User: The target is a bacterial O-acetyl-ADP-ribose deacetylase: MDGAIHRAGGPAILRECREIRRTRHPDGLPAGRAVTTGGGNLKARFVIHTVGPVWRGGSAGEDGVLADAYRSSIREAEAKGLSSLAFPAISTGVYGFPKDRAARIVAGLLKDYFLGGPKLSRIRMVFFSAADAEIFLKEAAPLLTGSP

The starting binder is a nanobody: QVQLQESGGGLVQAGGSLRLSCAASGRTFSDYTMGWFRKAPGKEREFVAAIGGSSGTTYYADSVKGRFAFSRDNAKNTVYLQMNSLKPEDTAVYYCVADNGYSIEIGGGLTFDYWGQGTQVTVSS

The predicted pose of the binder on its target:
């Protein structure tokens, strides 16, 4: 769970996460799964919490787990009736997932999602650095058509 | 408030060159990702090129690599697409696009906060 979200969202988000862990996920949220809390002090209506894979070289199913983290989060947003969702770059920081490989996986799953009758109208990828956003753009642009 | 205005389109023979310009007004885009998309009749809009706001790194679709060169003049708040060795299949309306340099938005396809109105490029055989 991102510590910055807990600091900004305050104790209500932390209480909900502890309750979900106690009742639904006593051993922690499995990688590739997602749960939803309220937004607390944040401007967003809800916060979706997910766990991406730790990179172990690519032969331990990390691509699939990364895709599942994104898909589970999208399902959570749809279940709440939301029309938009913003993601950080899951697993490409401390967890070590190669940024270009992650970008290809994410762009592909978003292409499939928007072709398949999406309930969300917009998904935004948000990066800590412009360089990381450019890696995503490079991998995503050939896969996706332009939309006004 | 914010406008992107393309210019430099027109009719050119195959093998020829054109330079497209996109001037921005109402906001400075020096740290924005800028790009070009094109729409040919009967085809979906396709990515042509992008230039990163902070790095200045250029990215090209495979179909235009080695023929097109994207550049940025931040003092004039303007970007340029030099198009060389033009082919009839490059015929399209070309759109200048811009978005902040920290996020990428998808909604049916890549979407940018700002889109120009487009300029026609026609390459005759």
């Amino acid at each position: 769970m991102d510590g910055a979200i807990h600091r900004a969202g305050g104790p209500a988000i932390l209480r909900e996460c502890r309750e979900i862990r106690r009742t639904r996920h006593p051993d922690g949220l499995p990688a590739g799964r997602a749960v939803t809390t309220g937004g607390g002090n944040l401007k967003a209506r809800f916060v979706i919490h997910t766990v991406g894979p730790v990179w172990r070289g690519g032969s331990a199913g990390e691509d699939g787990v990364l895709a599942d983290a994104y898909r589970s989060s999208i399902r959570e947003a749809e279940a709440k009736g939301l029309s938009s969702l913003a993601f950080p770059a899951i697993s490409t920081g401390v967890y070590g997932f190669p940024k270009d490989r992650a970008a290809r996986i994410v762009a592909g799953l978003l292409k499939d999602y928007f072709l398949g009758g999406p309930k969300l109208s917009r998904i935004r990828m948000v990066f800590f650095s412009a360089a990381d956003a450019e890696i995503f753009l490079k991998e995503a642009a050939p896969l996706l058509t332009g939309s006004p | 408030q914010v406008q992107l205005q393309e210019s430099g389109g027109g009719l050119v023979q195959a093998g020829g060159s054109l330079r497209l310009s996109c001037a921005a007004s109402g906001r400075t885009f020096s740290d924005y990702t800028m790009g070009w998309f094109r729409k040919a009749p009967g085809k979906e809009r396709e990515f042509v090129a992008a230039i990163g706001g902070s790095s200045g790194t250029t990215y090209y679709a495979d179909s235009v690599k080695g023929r097109f060169a994207f550049s940025r003049d931040n003092a004039k708040n303007t970007v340029y697409l030099q198009m060389n060795s033009l082919k009839p299949e490059d015929t399209a309306v070309y759109y200048c696009v811009a978005d902040n340099g920290y996020s990428i938005e998808i909604g049916g396809g890549l979407t940018f906060d700002y889109w120009g109105q487009g300029t026609q490029v026609t390459v005759s055989s």

Where do they meet?

Expert: The binder's CDR3 runs along the target strand around Arg122 to Val126, while CDR2 faces the helix bearing Glu134 and Leu137. Numbering is sequential along each chain, not an antibody scheme. All structures and effects on binding here are computed by a model, not measured.

User: What does p.Ser103Val do in the binder?

Expert: The modelled interaction gets stronger, and this mutant becomes the running best. The CDR3 serine's hydrogen bond to target Arg124 goes, though valine still touches that residue, and binder Asp113 gains a salt bridge to target Arg122. Valine's preference for extended backbones may suit this strand pairing.

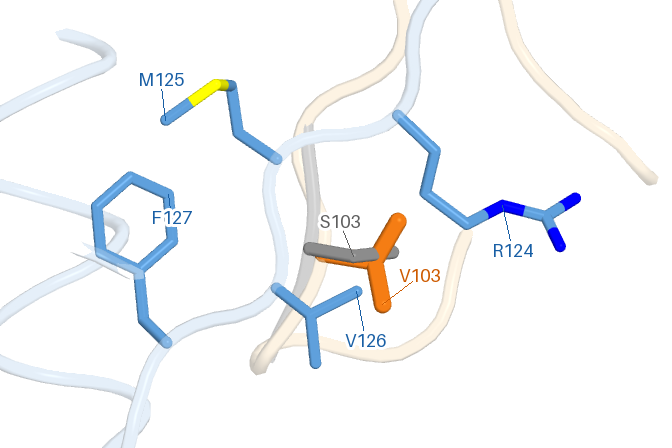
The p.Ser103Val site, with the old side chain gray, the new one orange and target Arg124 to Phe127 blue. Here and below, any dashes link polar atoms that lie close in one sampled model; some don't hold up in repeat predictions, and the text doesn't count them.

User: With Val103 kept, what about p.Leu110Asp?

Expert: It is far less likely to bind, by the model. This CDR3 leucine rests against target Leu137, Ala141, Leu144 and Thr145, with a backbone hydrogen bond to Leu144. Aspartate only grazes target Gly146 and Ser147, probably because a charge is unwelcome on that largely nonpolar patch.

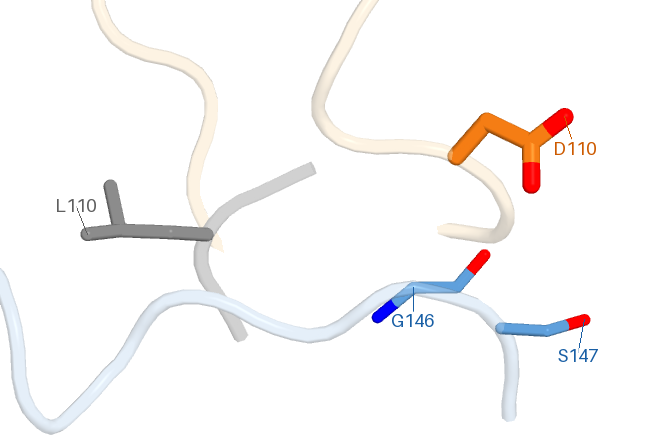
Binder p.Leu110Asp with target Gly146 and Ser147.

User: And p.Ser54Tyr, in CDR2?

Expert: It performs about the same in silico, so serine stays. Both residues touch target Ala130, Ala131 and Glu134 and make a backbone hydrogen bond to Glu134. The ring finds no new partner.

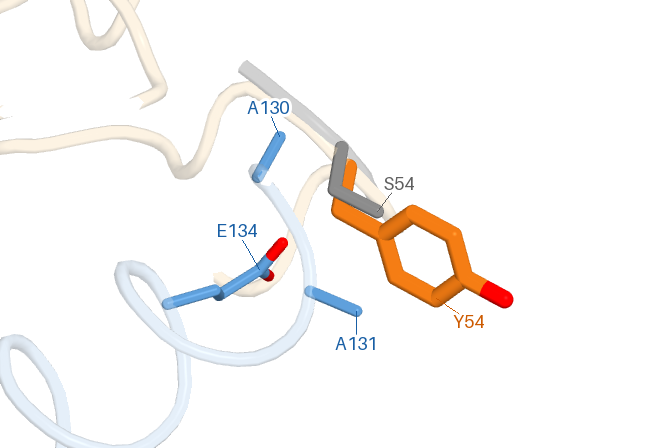
Binder p.Ser54Tyr with target Ala130, Ala131 and Glu134.

User: How does p.Tyr102Gly fare?

Expert: It underperforms the running best in silico. This CDR3 position keeps its backbone hydrogen bond with target Phe127 but loses contact with Phe128 and Ser129. Glycine may also loosen the loop.

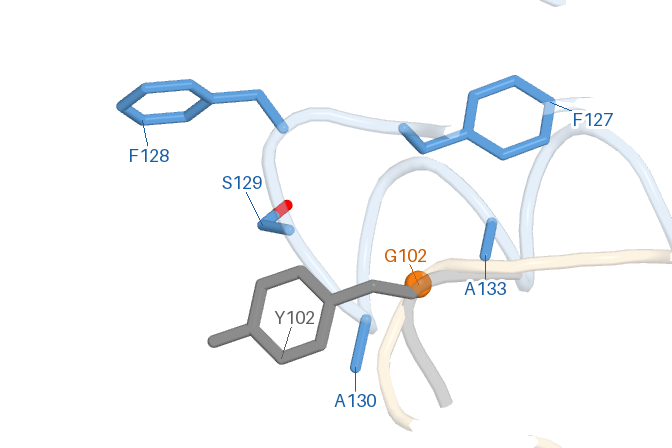
Binder p.Tyr102Gly with target Phe127, Phe128 and Ser129.

User: What happens with p.Gly109Asp?

Expert: The modelled interaction gets much weaker, and the binder cannot be placed reliably. The glycine only brushes target Leu144, so its contacts explain little. CDR3 may need its flexibility, or tolerate charge poorly here.

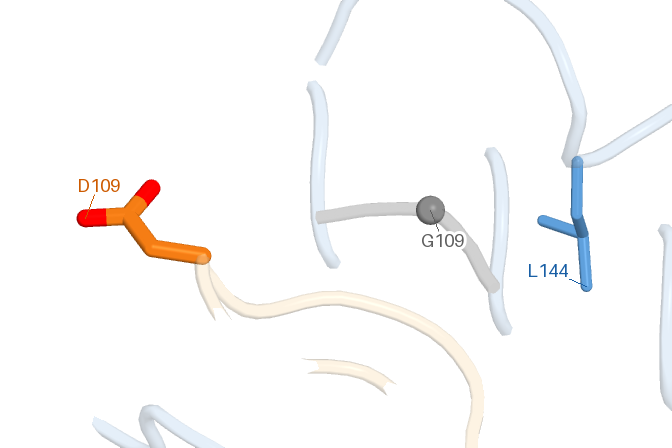
Binder p.Gly109Asp with target Leu144.

User: What about p.Gly101Ala/p.Leu110Tyr/p.Thr111Ala together?

Expert: By the model, this CDR3 mutant is far less likely to bind. Position 101 still skims target Ala130 and Ala133, while 111 loses its faint contact with Arg122. Tyrosine leaves the patch that leucine covered and merely grazes target Arg122. That echoes the aspartate mutant at 110, though no replacement can be blamed alone.

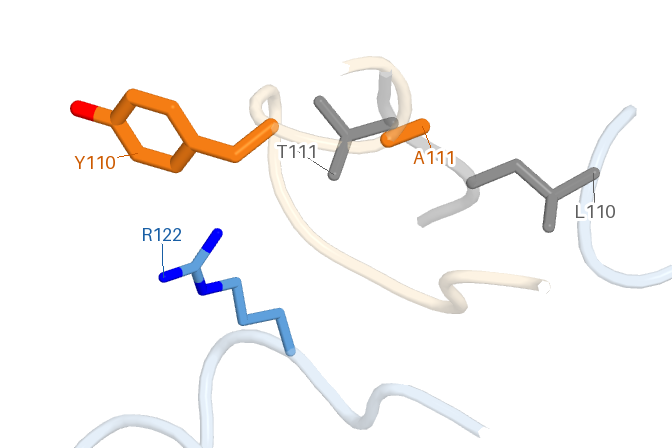
Binder p.Leu110Tyr/p.Thr111Ala with target Arg122.

User: And p.Tyr102Asn?

Expert: It outperforms the running best in silico and is carried forward. Asparagine gives up tyrosine's contact with target Phe128 but still touches Ser129 and pairs with Phe127. Its side chain adds a hydrogen bond to the Phe127 backbone, which glycine cannot offer and which plausibly explains the gain.

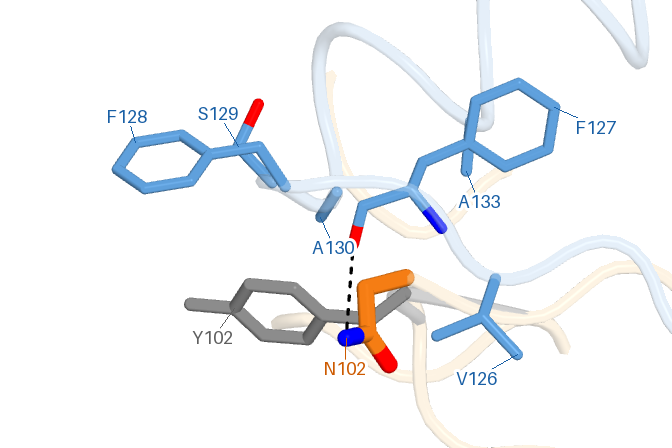
Binder p.Tyr102Asn with target Phe127, Phe128 and Ser129.

User: What does p.Ser54Asp do on that background?

Expert: The modelled interaction is essentially unchanged, and serine stays. Aspartate keeps the backbone hydrogen bond to target Glu134 and adds contact with Ala131, but its negative charge near Glu134 may cancel any benefit.

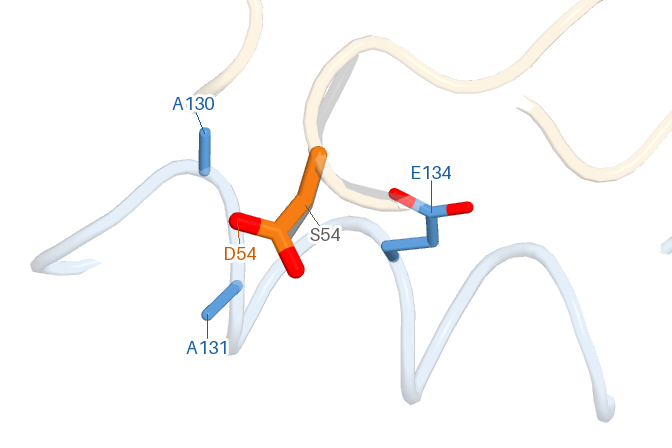
Binder p.Ser54Asp with target Ala130, Ala131 and Glu134.

User: How about p.Thr111Ile?

Expert: This mutant is less likely to bind, by the model. Isoleucine leans on target Arg122, which threonine hardly reaches, but its CDR3 neighbor Leu110 loses the backbone hydrogen bond with target Leu144. The new contact may come at the cost of shifting the loop.

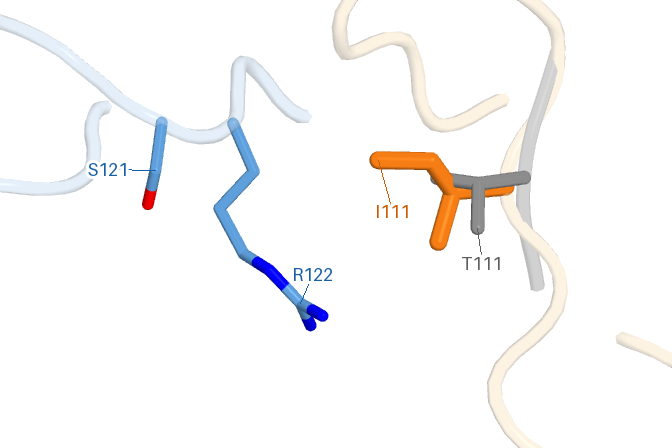
Binder p.Thr111Ile with target Ser121 and Arg122.

User: What comes of p.Thr33Ile/p.Ser54Ile/p.Glu105Ser?

Expert: The modelled interaction gets stronger, and all three join the running best. In CDR1, Ile33 settles against target Leu137, which threonine only skims. Binder Ile54 meets target Ala130 and Ala131 and keeps the backbone bond to Glu134. In CDR3, Ser105 gives up glutamate's salt bridges to target Arg122 and Arg124. Added nonpolar contact may outweigh that loss, but the individual effects cannot be separated.

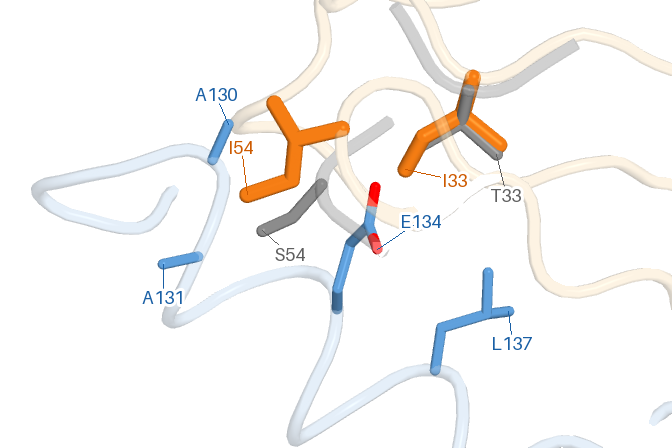
Binder p.Thr33Ile/p.Ser54Ile with target Ala130, Ala131, Glu134 and Leu137.

User: And p.Gly52Ala/p.Gly101Lys/p.Ile104Leu?

Expert: It is about as likely to bind, by the model, and is not kept. Ala52 in CDR2 makes fuller contact with target Glu134, while binder Lys101 finds no steady partner. Binder Leu104 preserves the backbone bond with target Met125 and contact with Phe127 and Phe136, trading Ala133 for Leu137. These changes could be neutral or offset one another.

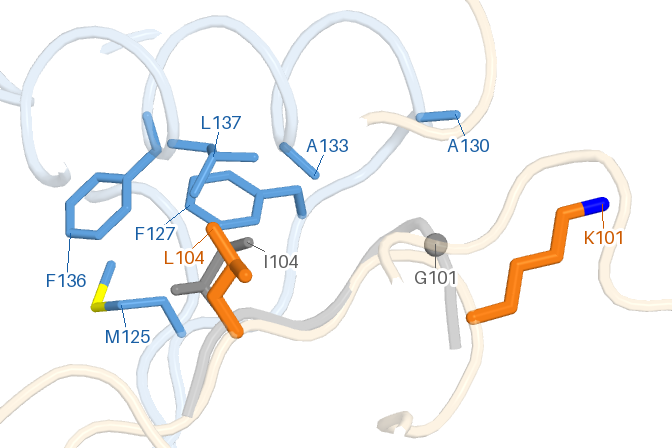
Binder p.Gly101Lys/p.Ile104Leu with target Met125, Phe127, Phe136 and Leu137.

User: What does p.Gly107Ile do?

Expert: In silico, it underperforms. The CDR3 glycine lies lightly against target Phe114 and Ser121. Isoleucine reaches Arg122 instead, and binder Ile106 loses contact with target Leu110, suggesting that bulk here unseats the neighbor.

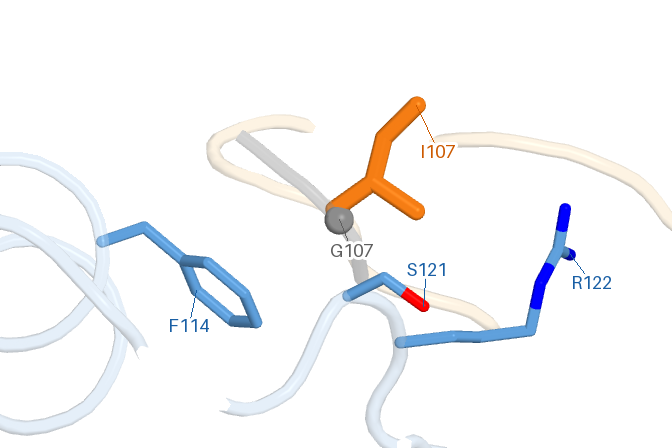
Binder p.Gly107Ile with target Phe114, Ser121 and Arg122.

User: And p.Ile106Pro?

Expert: The modelled interaction gets far weaker, with no dependable binding arrangement. The isoleucine nestles among target Leu110, Phe114 and Leu144 and pairs its backbone with Ile123. Proline lacks both that reach and a backbone amide hydrogen, so it probably disrupts packing and pairing alike.

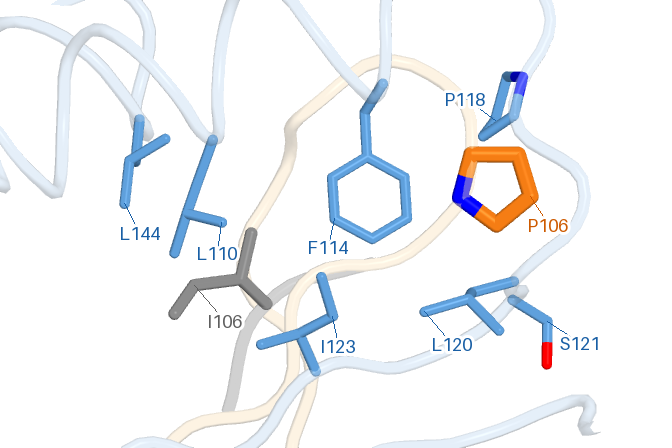
Binder p.Ile106Pro with target Leu110, Phe114, Ile123 and Leu144.

User: How does p.Phe112Val fare?

Expert: It underperforms by a wide margin in silico, and its placement is uncertain. The phenylalanine scarcely meets target Arg122, so interface contacts do not explain this. Its ring may support CDR3 from within the binder.

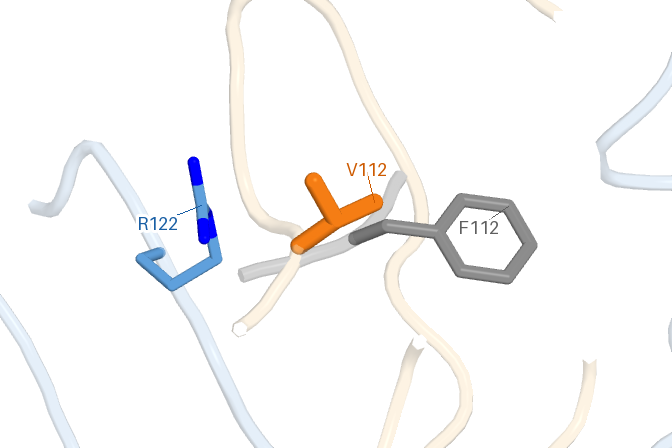
Binder p.Phe112Val with target Arg122.

User: What about p.Gly52Asn/p.Ser105Val/p.Asp113Glu?

Expert: Binding is far less likely, by the model, and no trustworthy complex emerges. In the running best, Gly52 and Ser105 make only glancing contact, while Asp113 forms salt bridges with target Arg122 and Arg124. The longer glutamate might misplace that charge, or asparagine might crowd CDR2, but the cause is unresolved.

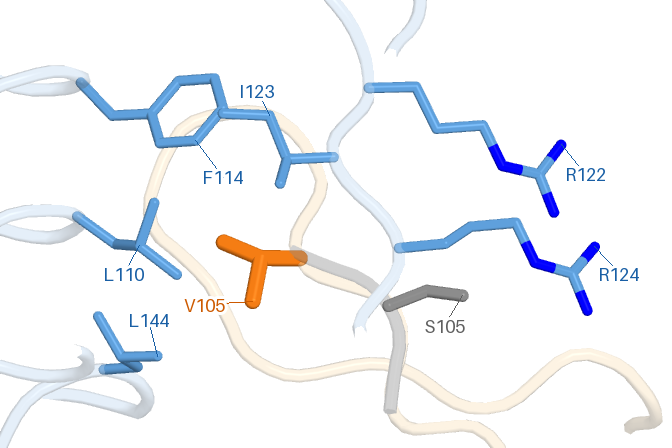
Binder p.Ser105Val with target Arg122, Ile123 and Arg124.

User: Which design is best overall?

Expert: The one carrying p.Thr33Ile/p.Ser54Ile/p.Tyr102Asn/p.Ser103Val/p.Glu105Ser, which far outperforms the start in silico and has a confidently predicted interface: QVQLQESGGGLVQAGGSLRLSCAASGRTFSDYIMGWFRKAPGKEREFVAAIGGISGTTYYADSVKGRFAFSRDNAKNTVYLQMNSLKPEDTAVYYCVADNGNVISIGGGLTFDYWGQGTQVTVSS

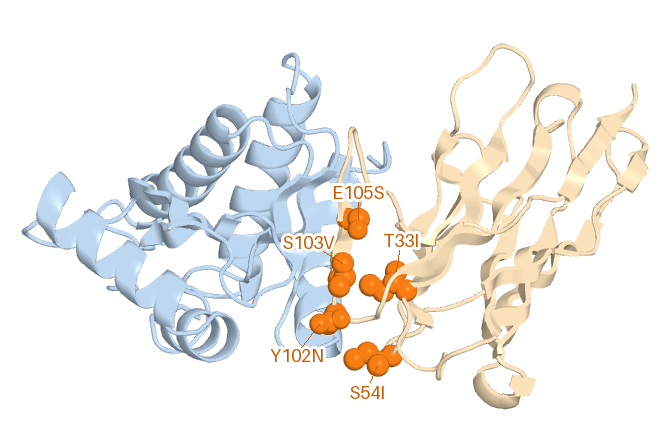
The final complex, with the target pale blue, the binder pale orange and side chains that differ from the start as orange spheres.

User: What does this target want from a binder?

Expert: The predictions favor a CDR3 whose backbone at 102, 104 and 106 pairs with target Phe127, Met125 and Ile123. On the binder, they favor a hydrogen-bonding asparagine at 102, valine at 103, and aliphatic side chains at 104, 106 and 110 to cover the target's nonpolar surface. Binder Asp113 complements target Arg122 and Arg124, and CDR2 hydrogen-bonds to target Glu134. Binder Ile33, Ile54 and Ser105 are supported only as a set, and 54 accepts varied side chains.

The predictions argue against proline at binder position 106, aspartate at 109 or 110, isoleucine at 107 or 111, and glycine at 102. They also favor keeping Gly107, Gly109 and Phe112, which contact the target little but may hold the loop in shape.